# Reading a minibinder's interface with an Asp23/Gls24 protein

Our target is an envelope stress response protein of the Asp23/Gls24 family, from Actinomycetes. The site combines a β-strand, a neighboring helix and the loops around them, with hydrophobic side chains flanked by charged ones.

Here is the target: MAELAELIAQAVLAHPAVHRLDGGEFGVVASPLPGRRVLGVLAEGPGSPVEIAVVLLLGHPIPEVVEQLRERVKAVAGTVPVDITVADLVVAEPA

And here is our starting minibinder, 63 residues long: SSDRWKIIIPRVSDPKELLKILKEVFRGVPFKEEDGVISIDAFYNGRRWKFIKEGKKVEIIVQ

In silico complex, binder last:
């Protein structure tokens, strides 16, 4: 059985503009699970607001990426408020 | 409930470099620079924008 926070993290990481999940400015965006921790997703349960924090790749229109991420999170978590922190922007590593 | 978002742009103190980054990442948003001050309309595209600069860190909160 997958936990809600794990499903959210997988959906967020699947977005091509997402470099990685992040704990936010103060390291507080995370969900504790038995024996581990889902960094970058704060989701306490069904019906509760969700927070995510991400590092995005440059070269994508950020406001559009943010709304696409919100749509992905709501598809997993339902019609709850979703707050999104873009904690950093990075350039894809050159080949 | 807010469905808000924010972005943190660390270690940018030069207003011209900051404006360049903002125009790249917020394509189509009317950021402007006047006398070293970068600004945006506090209400843009149906949402409230709050620009905060603390030292070399910039936060933009969109609600």
């Amino acid at each position: 059985m997958a936990e809600l926070a794990e499903l959210i993290a997988q959906a967020v990481l699947a977005h091509p503009a997402v470099h990685r999940l992040d704990g936010g400015e103060f390291g507080v965006v995370a969900s504790p699970l038995p024996g581990r921790r889902v960094l970058g997703v704060l989701a306490e349960g069904p019906g509760s607001p969700v927070e995510i924090a991400v590092v995005l790749l440059l070269g994508h229109p950020i406001p559009e990426v943010v709304e696409q991420l919100r749509e992905r999170v709501k598809a997993v978590a339902g019609t709850v408020p979703v707050d999104i922190t873009v904690a950093d922007l990075v350039v894809a590593e050159p080949a | 409930s807010s469905d808000r978002w924010k972005i943190i742009i660390p270690r940018v103190s030069d207003p011209k470099e900051l404006l360049k980054i903002l125009k790249e990442v917020f394509r189509g948003v009317p950021f402007k620079e006047e006398d070293g001050v970068i600004s945006i309309d506090a209400f843009y595209n149906g949402r409230r924008w709050k620009f905060i600069k603390e030292g070399k860190k910039v936060e933009i909160i969109v609600q």

The structures are computed rather than measured, so every effect on binding is a prediction too.

The binder's first strand pairs with the target's strand through backbone hydrogen bonds to I84 and V86, while the end of its helix meets target I62. Each trial makes a swap or two in the parent, meaning the best design so far. Swaps always name binder residues.

## The loops and the paired strand

Trial 1 is R27P, in the loop after the binder's helix, where the arginine has no lasting contact with the target. Predicted binding is about the same. Proline rests against target P61, and binder F26 gains contact with target I62, but this brings no clear benefit, so the parent keeps arginine.

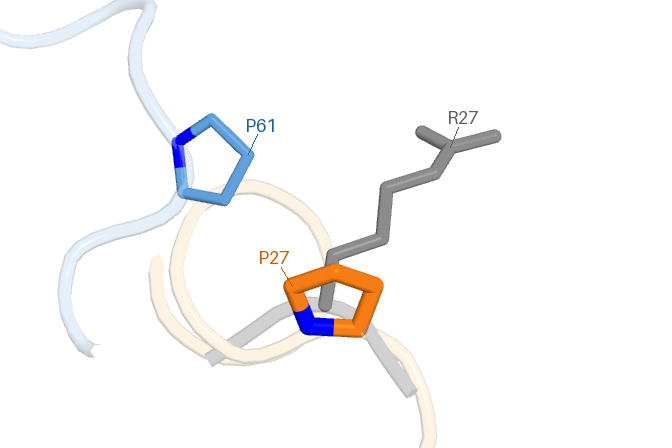
R27P beside target P61, with the old side chain in gray, the new one in orange and target residues in blue. Only one of the repeated predictions is pictured each time, with dashes for its possible hydrogen bonds; the text follows the consensus of the predictions, so the two can differ.

Trial 2, S1V, changes the binder's first residue, which only grazes target P81. The variant is expected to bind about as well as the parent. Valine finds no steady partner, suggesting that this tip contributes little, and serine stays.

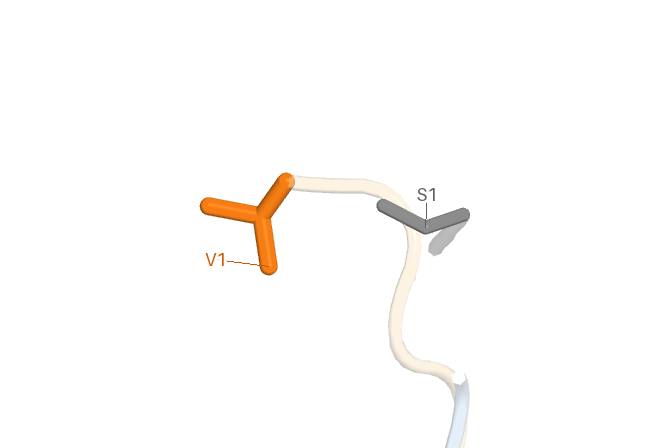
S1V, with the old binder laid onto the new pose and no target residue near enough to draw.

Trial 3 is I8A, in the first strand. The isoleucine touches target E25 and A87, and its backbone hydrogen-bonds to that of target V86. Predicted binding is far weaker, and the variant cannot be placed reliably on the target. Alanine offers less surface and favors strands less, so it probably undermines both packing and pairing.

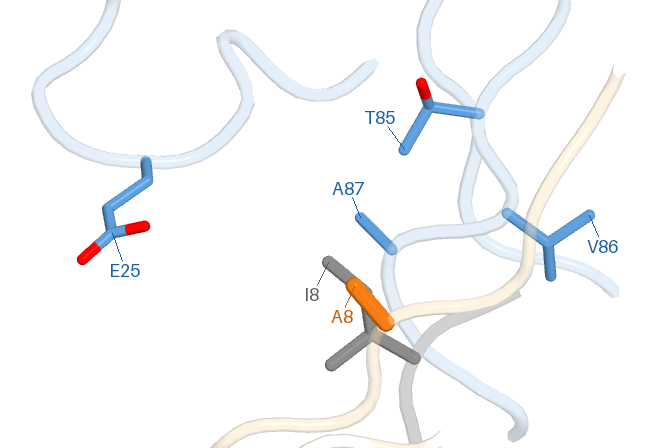
I8A with target E25, T85, V86 and A87.

Trial 4 combines I7L and R47K. Binder I7 lies against target V86 and L89, while R47, in the binder's fourth strand, sits near the similarly charged target R70. This design is predicted to bind more tightly, and it becomes the parent. Leucine keeps the same partners, and lysine merely brushes target E67. Better hydrophobic fit or reduced repulsion could be responsible, but we cannot separate the two swaps.

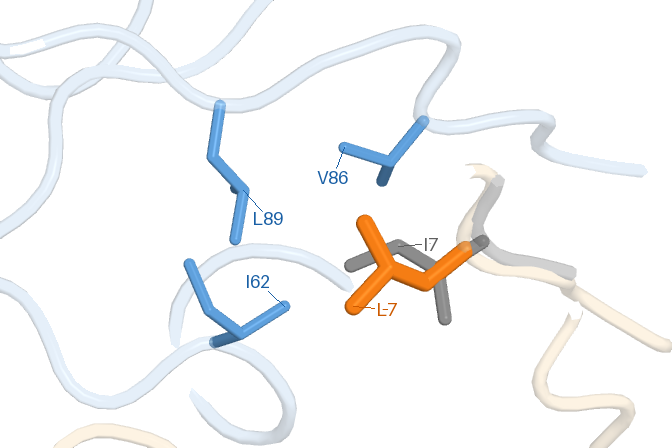
I7L among target I62, V86 and L89.

In trial 5 we have R4V, just before the first strand. Arginine leans on target D83, and its backbone hydrogen-bonds to target D83 and I84. Predicted binding hardly changes, so the parent stands. Valine loses the packing but preserves both bonds, and binder L7 now reaches target I62. Perhaps the backbone does most of the work here.

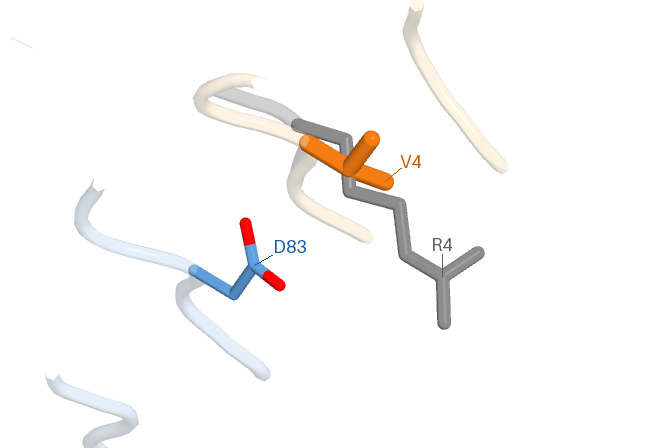
R4V next to target D83.

## Around the hydrophobic patch

Trial 6, F26Y, adds a hydroxyl to a ring that sits just after the binder's helix and contacts target I62 and P63. The result is expected to be a far weaker binder. No dependable bound arrangement emerges, possibly because the hydroxyl needs room and a hydrogen-bond partner that this nonpolar spot cannot supply.

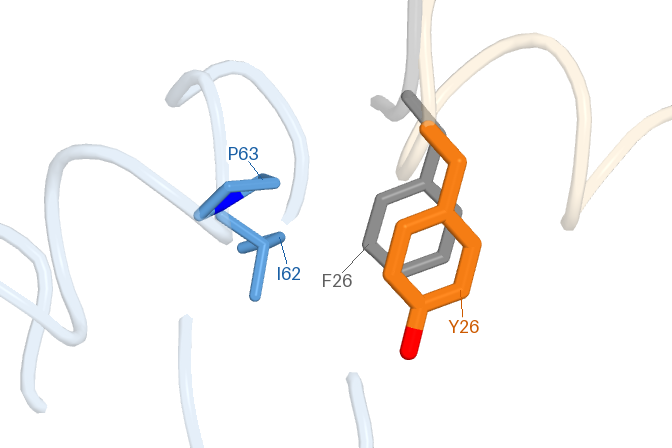
F26Y beside target I62 and P63.

Trial 7, F26L, replaces that same ring against target I62 and P63 with a smaller, aliphatic side chain. Predicted binding is stronger, and we carry the swap forward. Leucine retains only the P63 contact, but binder L7 picks up target I62, and binder E24 hydrogen-bonds to the backbone of target G59. Less bulk may let the surrounding surfaces settle together.

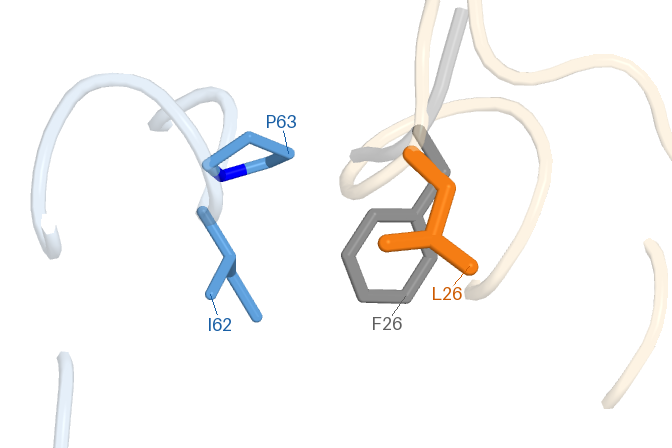
F26L beside target I62 and P63.

Trial 8 is L7K, at a strand position now touching target I62, V86 and L89. The variant is predicted to bind far more weakly, and its placement is uncertain. The likely problem is the cost of burying a charge among hydrophobic side chains.

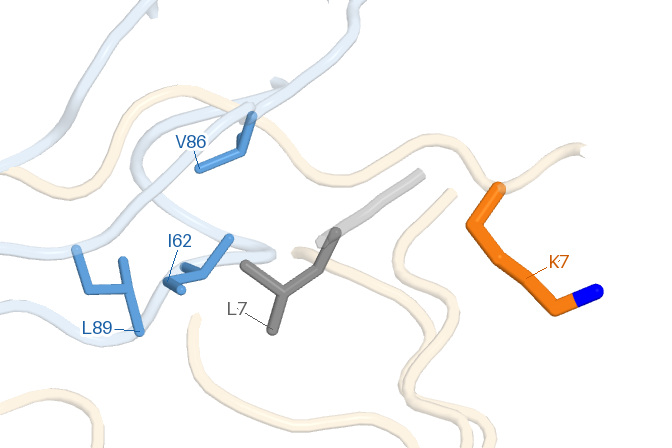
L7K with target I62, V86 and L89, the variant laid onto the parent's pose.

Trial 9 pairs I9Y in the first strand with R27K in the loop. The isoleucine only skims target L89, as the arginine does target P61 and E64. Together the swaps give weaker predicted binding. Tyrosine makes fuller contact with L89 and binder I8 gains target T85, but lysine holds no steady contact and binder E24 loses its bond to target G59. We cannot assign the drop to either swap alone.

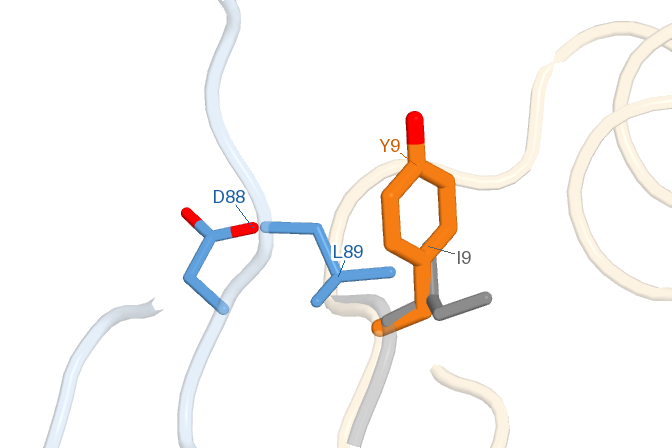
I9Y near target D88 and L89.

Trial 10 brings W5L and I21F. Binder W5, in the first strand, spans target I62, P63, V66 and I84, while I21, in the binder's helix, lightly touches target L58 and L89. Predicted binding is much weaker. Phenylalanine sits more fully against L58 and L89, but leucine reaches only V66 and I84, and several surrounding contacts rearrange. Losing the broad tryptophan ring is a plausible cause, though F21 may contribute.

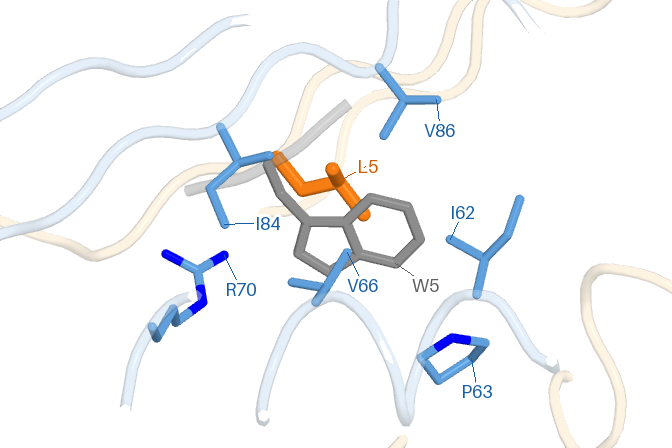
W5L with target I62, P63, V66, R70, I84 and V86.

## Along the strand and its flanks

Trial 11 is R4F, where the parent's backbone bonds to target D83 and I84. This variant is expected to be a much weaker binder, and it has no trustworthy position on the target. Since valine was tolerated, losing the charge is unlikely to be the whole explanation. A rigid aromatic ring may fit poorly, but we have no contacts to confirm that.

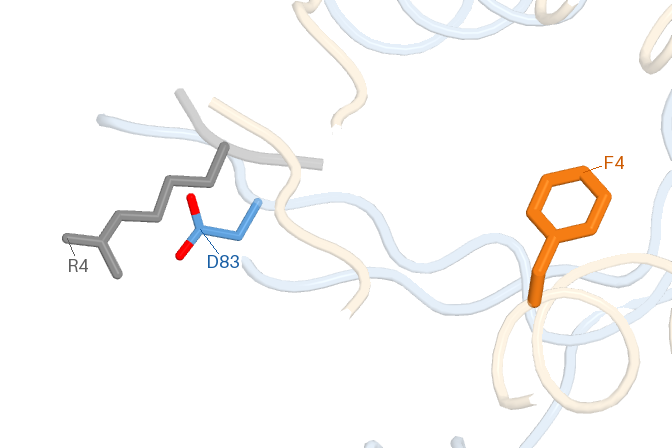
R4F near target D83, the variant laid onto the parent's pose.

Trial 12, W5Q, changes only the tryptophan that covers target I62, P63, V66 and I84. The design is predicted to bind far more weakly. Glutamine touches just V66. Binder Y44 replaces L26 against target P63, and binder K47 approaches the positive target R70. A smaller, polar side chain apparently cannot bridge the target's helix and strand as tryptophan does.

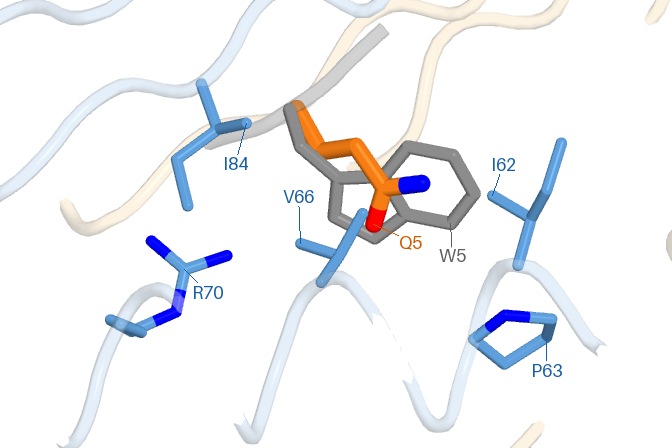
W5Q with target I62, P63, V66, R70 and I84.

For trial 13 we have I8Y, where isoleucine contacts target E25 and A87 and pairs with target V86. Predicted binding is weaker. Tyrosine keeps those interactions, adds target T85 and hydrogen-bonds to E25, while the bond from binder E24 to target G59 disappears. The contacts don't readily explain the result, although isoleucine's β-branched shape may suit this strand better.

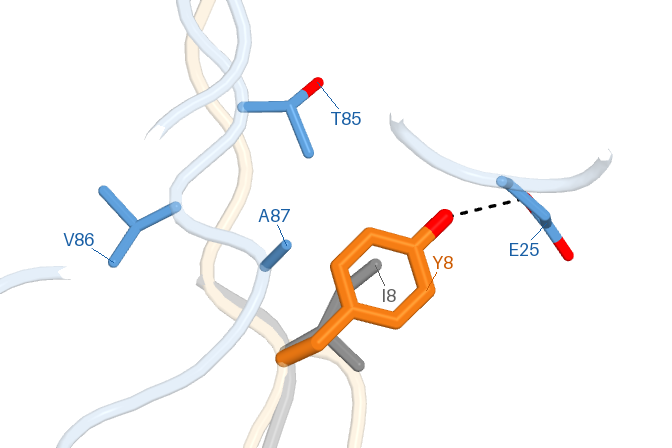
I8Y with target E25, T85, V86 and A87.

Trial 14 applies R27P to the current parent, whose arginine just grazes target P61 and E64. The variant is predicted to bind more tightly and becomes the parent. Proline lies against P61, and binder R4 forms a salt bridge with target D83, although binder I8 and E24 lose their respective contacts with target E25 and G59. This swap made no clear difference in trial 1, so its value seems to depend on the intervening swaps. Perhaps a stiffer loop helps once leucine is next door.

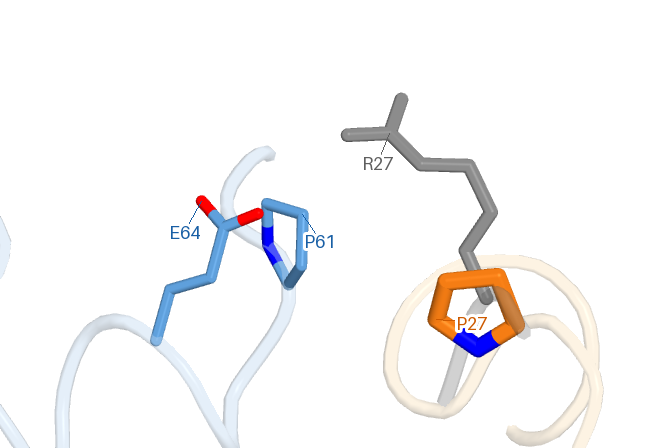
R27P beside target P61 and E64.

Trial 15 is I8P. Here isoleucine touches target T85 and A87 and still bonds to the backbone of target V86. We get far weaker predicted binding. The binder shifts, proline meets target D88 instead, and the salt bridges from binder D3 and R4 to target K74 and D83 break. Proline lacks a backbone amide hydrogen and fits strands poorly, which probably disrupts the pairing.

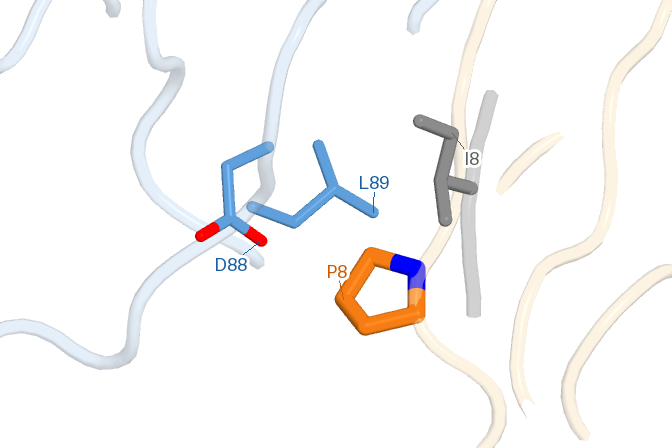
I8P with target D88 and L89, the old binder laid onto the new pose.

Trial 16, K57R, changes a lysine in the binder's fifth strand that forms a salt bridge with target E25. Predicted binding is essentially unchanged, and lysine stays. Arginine keeps the bridge and adds packing against E25, while binder E59 no longer sits close to that like charge. Either positive side chain seems adequate.

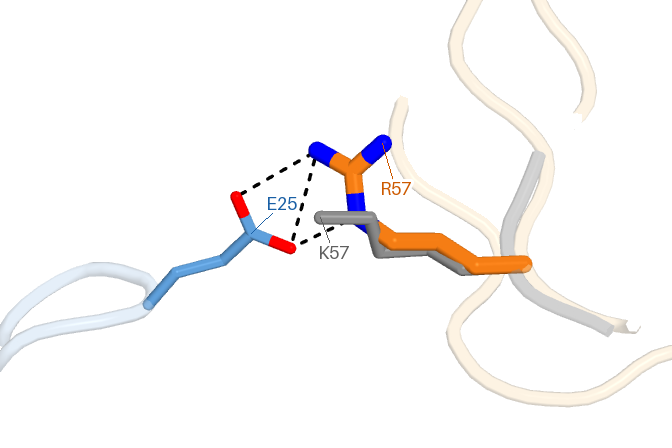
K57R next to target E25.

## The interface as a whole

The best design comes from trial 14 and carries I7L, F26L, R27P and R47K. It is predicted to bind far more tightly than the start, with a confidently modeled interface.

Its sequence is: SSDRWKLIIPRVSDPKELLKILKEVLPGVPFKEEDGVISIDAFYNGKRWKFIKEGKKVEIIVQ

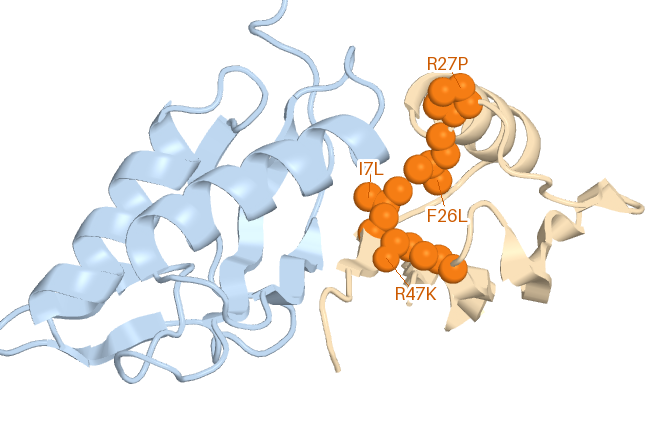
The whole final complex, with the target in pale blue, the binder in pale orange and side chains that differ from the start as orange spheres.

So what does this target want? The predictions favor a binder whose backbone at positions 4, 6 and 8 pairs with target I84 and V86. Along that stretch, they favor a broad tryptophan at 5, leucine at 7 against target I62, V86 and L89, and β-branched isoleucine at 8.

Near the start of the target's helix, they favor binder V25 bonded to the backbone of target I62, a compact leucine at 26 against target P63 and, in that setting, proline at 27 against target P61. At the edges, the best model matches charges, pairing binder D3 with target R70 and K74, binder R4 with target D83, and binder K57 with target E25.

The predictions argue against phenylalanine at binder position 4, a smaller polar residue at 5, lysine at 7, alanine, tyrosine or proline at 8, and tyrosine at 26. Overall, they favor intact strand pairing and well-fitted hydrophobic side chains over simply adding contacts.